Mutating an antibody against an S4 domain protein

A loop tyrosine, flanked in the sequence by basic residues, marks the site this antibody Fv addresses on an RNA-binding S4 domain-containing protein from an Acholeplasmataceae bacterium. Plausible as they may look, all structures and binding effects here are computed, not measured.

Target: MKTTINIDTAYIKLGQFLKYARITDDGAAAKRFLAENPVLVDGVPESRRGRKLYPGMEITVADGVYVIGKS

Starting design: VH: QVQLVQSGAEVKKPGASVKVSCRASGYTSSSKSISWVRQAPGQGLEWMGWISMYDGDRDYSQKLQGRVTMTTDTSTNTVYMELRTLQSDDTAVYYCARTVYYLDSSGNYEYRIVWGQGTTVTVSS VL: DVVMTQSPLSLPVTLGQPASISCRSSQSLRKGNMRDLLNWFQQGPGQSPRRLIYKASNRASGVPDRFSGSGSGTDFTLKISRVEAEDVGVYYCMQNLQLPLTFGGGTKVEIK

Predicted structure:
């Protein structure tokens, strides 16, 4: 399933994205999730919750595909 | 129609440095992460690292840590890879690559990896 | 690092016949919620690589349907149902589960 997550800022951090996409409940859960689960940003593995995600980027996580869009 | 155009071939002596450029042209709204991969003659592919064109965020393979530097010039949509303290086993074709979103006729996103044409770096005494 | 092992290293084939290439990883390419982060590339003579398969079995857009990928965990296979002249070249598997990204040693497909 491919889901667009629209943001109205220049970027969203990966940890915030996980919360907004309802993959995790909070920041502590995002940290644990990234320690235990791979996430791909444009096909490249990423484990840092502070990674900046810009409009047009594709995030692969939990067998889902997410695209960062702009409001 | 994103294209990645790399700088020309280089011949270097051991101990020198090389800086290869990779310019993205055409379509600029897609993925902004650029990976570098090299291939020694008759050998396989080796990932060197990646860099973001938005903010210069980056990660290098541990094998090359300390010898490689990747930088960006956002005004020209160009990424640079510099490899220092060259030795003969650094002789290789160096590629840049990125993921490009492709919108099919049904409006679905599909993904391709676009590779640069490669830059041959020869290190010989 | 995840070590990727391909076999065979050389694969001479007759035009129109099937070909099969194996790739094995030193650790499972599924972790947590992600499955089978394994890619296949083809590199023609003097050319840049191109992506054929992602996530073990998904054919990239524009790749002919004679190419198929299968397998899971640590054992993966690329098949070409009927080899054509344009299929010559070196085939690589690659994992993108974790950094560094690592490739198999390659399988050279050539027409005999």
């Amino acid at each position: 399933m491919k889901t667009t997550i629209n943001i109205d800022t220049a970027y969203i951090k990966l940890g915030q994205f996980l919360k907004y996409a309802r993959i995790t409940d909070d920041g502590a859960a995002a940290k644990r999730f990234l320690a235990e689960n791979p996430v791909l940003v444009d096909g490249v593995p990423e484990s840092r919750r502070g990674r900046k995600l810009y409009p047009g980027m594709e995030i692969t996580v939990a067998d889902g595909v997410y695209v960062i869009g702009k409001s | 129609q994103v294209q990645l155009v790399q700088s020309g071939a280089e011949v270097k002596k051991p101990g020198a440095s090389v800086k290869v450029s990779c310019r993205a042209s055409g379509y600029t709204s897609s993925s902004k992460s650029i990976s570098w991969v090299r291939q020694a003659p008759g050998q396989g592919l080796e990932w060197m690292g990646w860099i973001s064109m938005y903010d210069g965020d980056r990660d290098y393979s541990q094998k090359l840590q300390g010898r490689v530097t990747m930088t960006t010039d956002t005004s020209t949509n160009t990424v640079y890879m510099e490899l220092r303290t060259l030795q003969s086993d650094d002789t290789a074709v160096y590629y840049c690559a990125r993921t490009v979103y492709y919108l099919d006729s049904s409006g679905n996103y599909e993904y391709r990896i676009v590779w640069g044409q490669g830059t041959t770096v020869t290190v010989s005494s | 690092d995840v070590v990727m092992t391909q076999s065979p290293l050389s694969l001479p084939v007759t035009l129109g016949q099937p070909a099969s290439i194996s790739c094995r990883s030193s650790q499972s390419l599924r972790k947590g919620n992600m499955r089978d982060l394994l890619n296949w590339f083809q590199q023609g003579p003097g050319q840049s690589p191109r992506r054929l398969i992602y996530k073990a079995s998904n054919r990239a857009s524009g790749v002919p349907d004679r190419f198929s990928g299968s397998g899971s965990g640590t054992d993966f296979t690329l098949k070409i149902s009927r080899v054509e002249a344009e299929d010559v070249g070196v085939y690589y598997c690659m994992q993108n589960l974790q950094l560094p990204l690592t490739f198999g040693g390659g399988t050279k497909v050539e027409i005999k």

Numbering runs sequentially along each chain, and binder residues are marked VH or VL. Each step is compared with the current lead, initially the starting design.

Step 1. Would VL R35E be a step backward for this binder? Prediction: Yes, binding worsens sharply. VL R35, in CDR-L1, only grazes target D63, and the mutant has no reliable pose. Glutamate would bring like charges together, but so faint an original contact hardly explains so large a loss. The mutation is dropped.

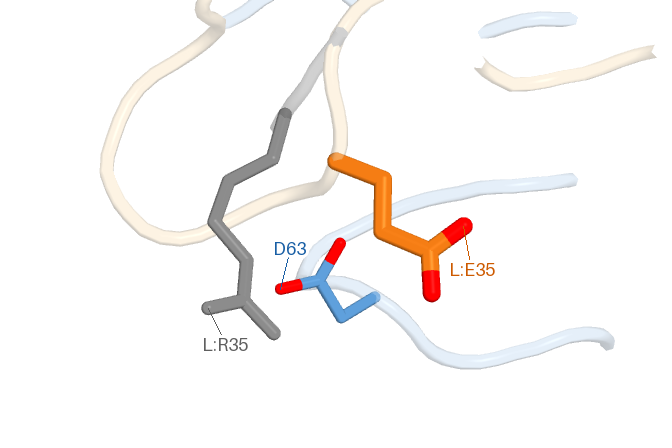
VL R35E on the earlier pose near target D63, with the old side chain gray, the new one orange and target residues blue. Only one of the repeated predictions is pictured each time, with dashes for its possible hydrogen bonds; the text follows the consensus of the predictions, so the two can differ.

Step 2. How would you characterise the impact of VH D55E/Y111R with VL L97A on the bound state? Prediction: It is greatly destabilised. In the lead, VH D55 hydrogen-bonds to and rests against target Y54, VL L97 lies on target P38, and VH Y111 has no lasting contact. The mutant cannot be placed with confidence, and no single mutation can be blamed. The lead stands.

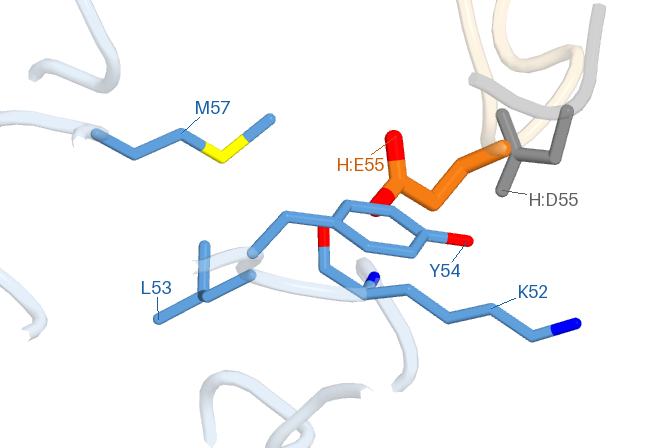
VH D55E on the earlier pose, with target K52, L53, Y54 and M57.

Step 3. After VH D55E alone, does the binder bind more or less avidly? Prediction: Less avidly, it seems. No dependable pose emerges. Glutamate keeps the charge but adds a methylene, which probably moves this CDR-H2 carboxylate out of position for its hydrogen bond to target Y54. Aspartate stays.

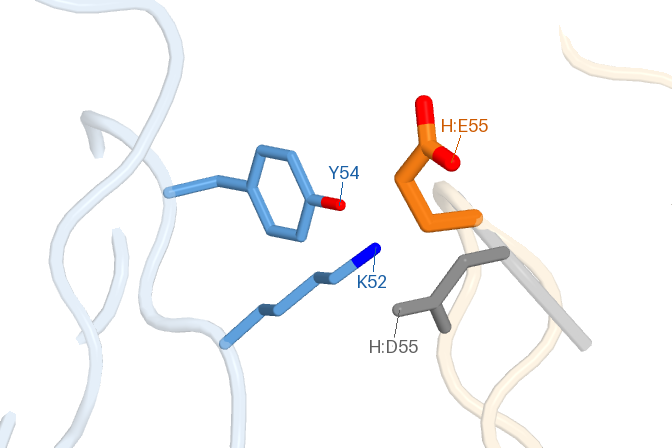
VH D55E beside target K52 and Y54.

Step 4. State whether VH D55W/Y101F with VL L99H is favourable or unfavourable for binding. Prediction: Unfavourable. The set removes the carboxylate that bonds to target Y54, takes the hydroxyl off a ring lying against target E58, and puts polar histidine where leucine meets target V44 and P45. Any of these could hurt, and the uncertain pose cannot separate them. None is kept.

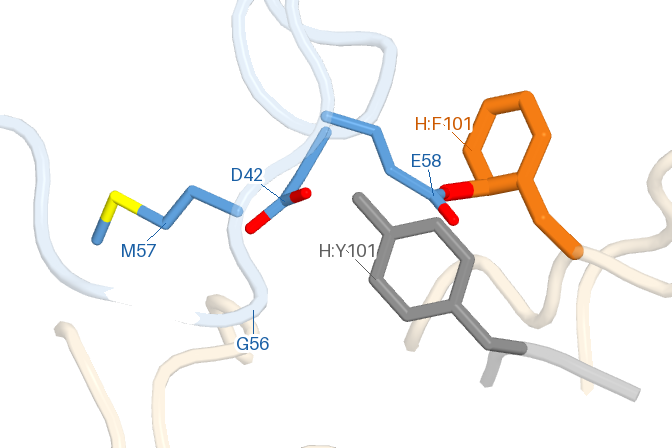
VH Y101F with target D42, G56, M57 and E58.

Step 5. Explain how VH S29T/S31L changes binding. Prediction: It leaves binding about as is. These CDR-H1 serines merely brush target G56 and D42, respectively, and their replacements make no persistent contact. Apparently little is at stake in either touch. The lead is unchanged.

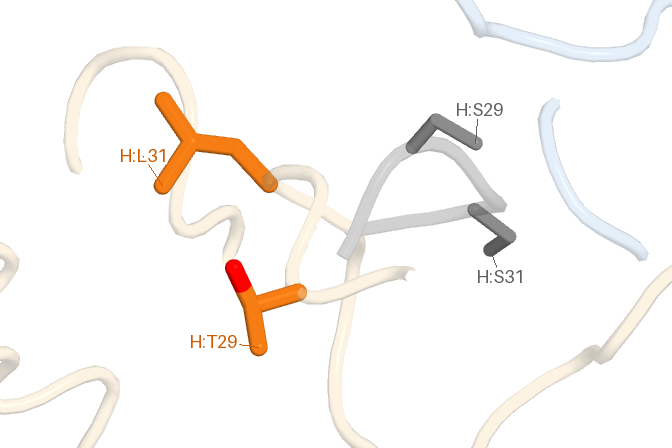
VH S29T/S31L, with the old binder laid onto the new pose and no target residue close enough to draw.

Step 6. Would VH E110R set this binder back? Prediction: Yes, binding worsens greatly. VH E110 has no stable target contact, yet reversing its charge leaves no trustworthy pose. The contacts do not explain this, though an effect on the shape of CDR-H3 is conceivable. Glutamate stays.

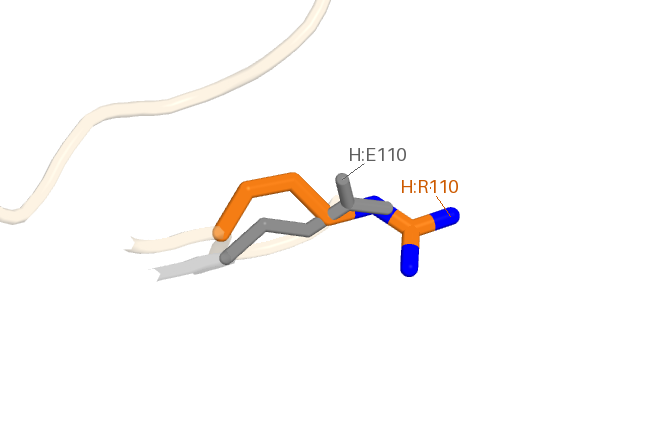
VH E110R on the earlier pose, with no target residue close enough to draw.

Step 7. What does VH S31R/D55E do to the bound state? Prediction: The bound state is destabilised. Arginine might in principle pair with target D42, which VH S31 skims, but the pose is unresolved. VH D55E is already detrimental alone, so the arginine evidently fails to rescue it. Both are discarded.

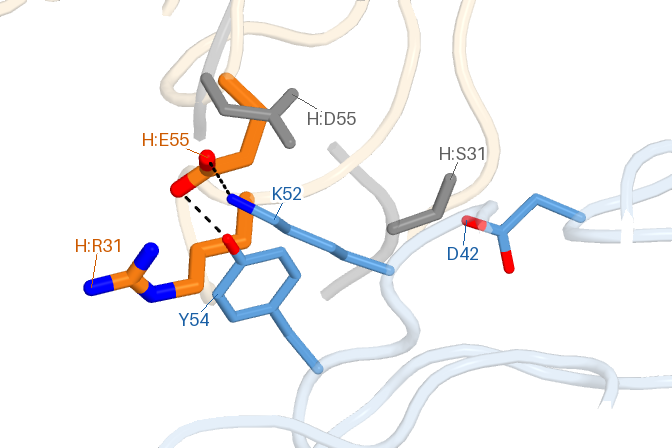
VH S31R/D55E with target D42, K52 and Y54.

Step 8. After VH S33T/Y109E with VL N33L, does the binder bind more or less avidly? Prediction: Far more avidly, it seems. VH S33 hydrogen-bonds to target R51, whereas threonine bonds to and nestles against target D42. VH 109 goes from resting on target K2 to grazing K2, T4 and V67. VL L33 preserves the backbone hydrogen bond to target N37 and the contact with A62, a nonpolar neighbour that may suit leucine.

Elsewhere, VL K55 gains a salt bridge to target D63, and VH T99 loses its bond to the target D42 backbone. Credit cannot be divided among the mutations, and all three enter the new lead.

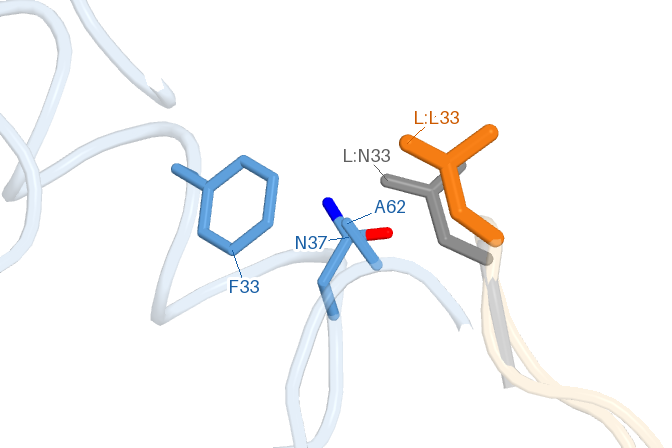
VL N33L with target F33, N37 and A62.

Step 9. Is VH Y101P with VL R35Y/K55F favourable or unfavourable? Prediction: Neither; it looks neutral. In the current lead, VL R35 and K55 both form salt bridges with target D63. The tyrosine instead lies on target V65, and the phenylalanine on T60 and V65. VH 101 has no regular contact before or after.

VL L33 reaches target P38 but loses its bond to N37, while VL M34 leaves target P38 and T60. New aromatic packing may roughly offset these losses. The lead stands.

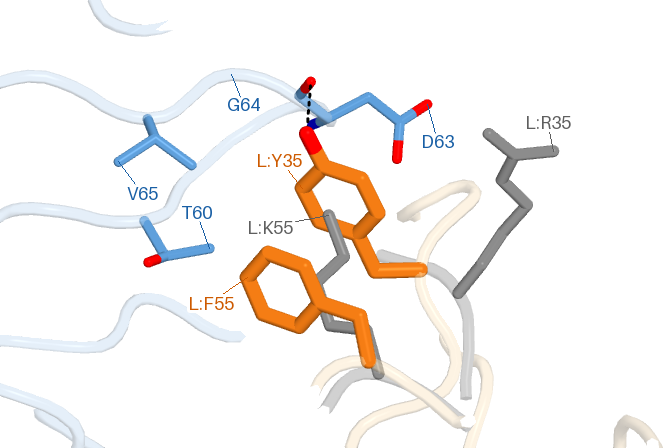
VL R35Y/K55F with target T60, D63, G64 and V65.

Step 10. Briefly, how does VH S31G with VL R35E change binding? Prediction: It boosts binding. VH 31 gives up a hydrogen bond to target D42 and just brushes G56. VL 35 trades its salt bridge for contact with target D63 that puts like charges close together.

These contacts do not explain the gain. Glycine may let CDR-H1 settle better, but it is not tested alone. Both mutations are carried forward, although VL R35E fares badly by itself in the starting design, a reminder that context matters.

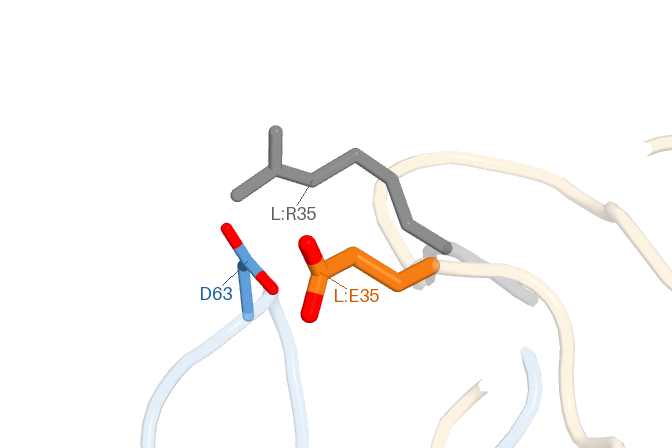
VL R35E beside target D63.

Step 11. Would VL M34V/L97Y be a step backward? Prediction: Yes, binding worsens. VL M34 lies across target P38 and T60, while the shorter valine only grazes A62. VL Y97 meets target P38 as leucine does.

VL L33 gains contact with target P38 and VL E35 no longer crowds the charge of D63, but VL K31 leaves P38 and VH T33 stops packing against target D42. Losing methionine's reach is a plausible but unisolated cause. Neither mutation is kept.

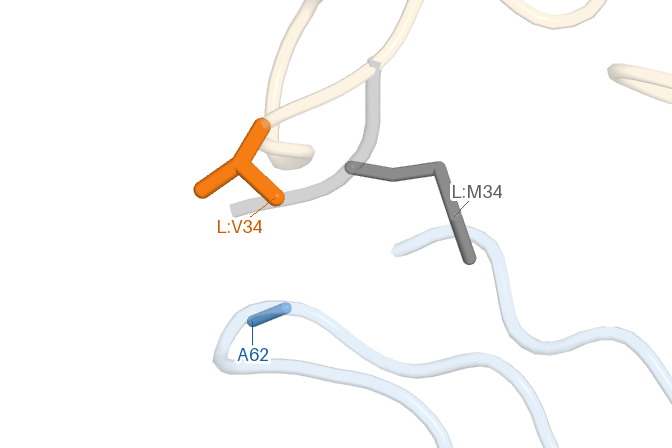
VL M34V near target A62, with the old binder laid onto the new pose.

Step 12. How would you characterise the impact of VH T33L/Y54W with VL L33R? Prediction: The bound state is strongly destabilised. Leucine lacks the hydroxyl that VH T33 offers target D42. Tryptophan enlarges a ring lying on target Y54 and M57, and arginine brings charge beside target A62. With no credible pose, these remain only candidate causes. The lead stands.

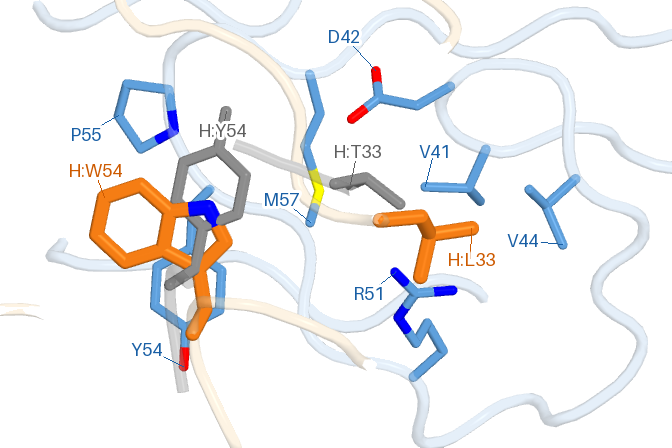
VH T33L/Y54W on the earlier pose, with target V41, D42, V44, R51, Y54, P55 and M57.

Step 13. After VH S30T/G31F/Y54W, is binding more or less avid? Prediction: Less avid, it seems. VH 30 loses its contact with target G56. The phenylalanine only skims target P55 and M57, and the tryptophan keeps target Y54 but loses M57. The added bulk seems to buy no useful packing, and the set is dropped.

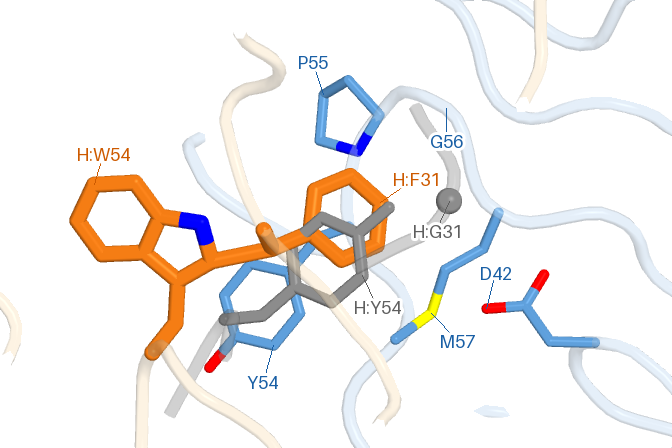
VH G31F/Y54W with target D42, Y54, P55, G56 and M57.

Step 14. State whether VH Y54W alone is favourable or unfavourable. Prediction: Neither; it looks neutral. Tryptophan again rests on target Y54 and gives up M57, so either ring apparently serves. This suggests that the losses in steps 12 and 13 involve the accompanying mutations. Tyrosine stays.

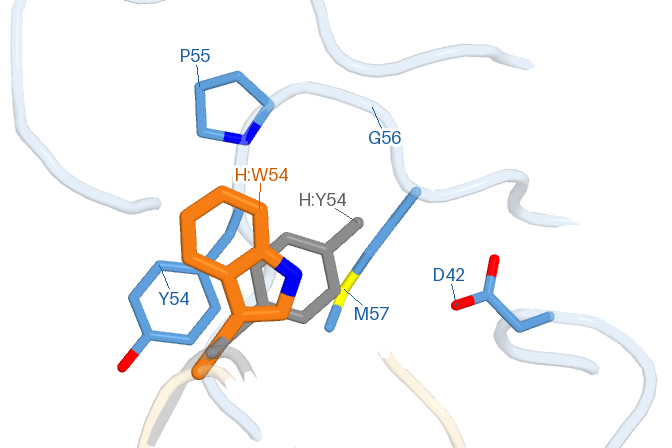
VH Y54W with target D42, Y54, P55, G56 and M57.

Step 15. Explain how VH I113A changes binding. Prediction: It boosts binding. Neither side chain makes lasting target contact. However, VH V100 now packs against target D42, while VH Y111 leaves target E58 and VL N96 stops packing against target L40. The smaller residue may act indirectly, letting CDR-H3 reseat itself. The mutation is kept.

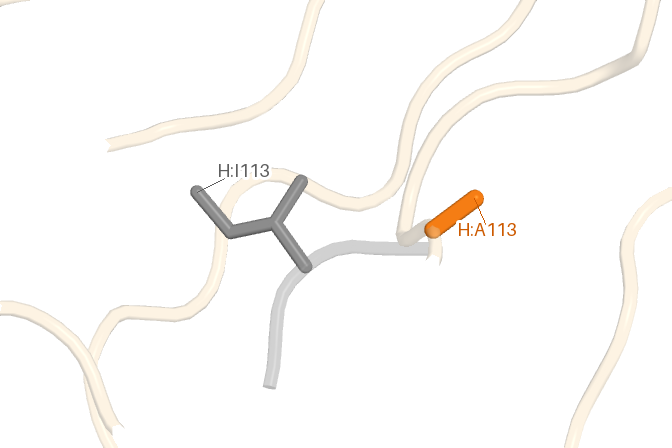
VH I113A, with the old binder laid onto the new pose and no target residue close enough to draw.

The best design overall carries VH S31G/S33T/Y109E/I113A and VL N33L/R35E. It is predicted to bind far better than the starting design, with a confidently modelled interface.

Final design: VH: QVQLVQSGAEVKKPGASVKVSCRASGYTSSGKTISWVRQAPGQGLEWMGWISMYDGDRDYSQKLQGRVTMTTDTSTNTVYMELRTLQSDDTAVYYCARTVYYLDSSGNEEYRAVWGQGTTVTVSS VL: DVVMTQSPLSLPVTLGQPASISCRSSQSLRKGLMEDLLNWFQQGPGQSPRRLIYKASNRASGVPDRFSGSGSGTDFTLKISRVEAEDVGVYYCMQNLQLPLTFGGGTKVEIK

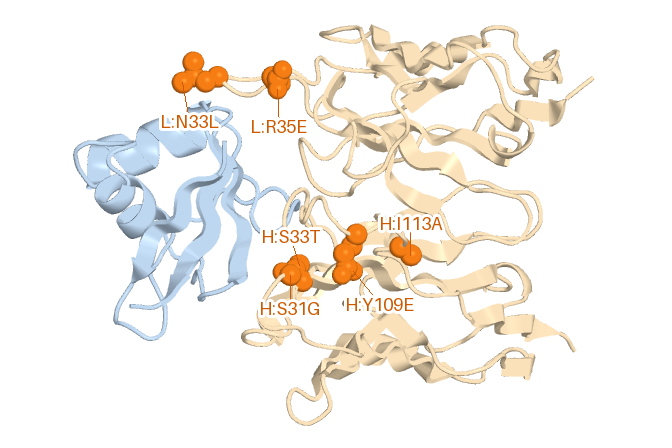
The final complex, with the target pale blue, the binder pale orange and side chains that differ from the start as orange spheres.

What does this target want? At target Y54, the predictions favour a short aspartate at VH 55 and an aromatic ring at VH 54. At target D42, they favour a small hydrogen-bonding threonine at VH 33, supported by VH T99 and the backbone of VH V100. VH D57 pairs with target R48 and R51, and VH W50 covers target V44 and R51, though neither is mutated.

The light chain supplies mostly nonpolar packing: VL M34, L37 and L97 around target P38, VL L99 and L101 on P45, and VL L33 against A62. Small residues at VH 31 and 113 accompany predicted gains, with only the alanine tested alone. The preferred charge near target D63 remains unsettled.

The predictions argue against lengthening VH D55 or reversing the charge of VH E110. On the weaker evidence of combined mutations, they also discourage shortening VL M34, removing the hydroxyl of VH T33 or placing a charge at VL 33.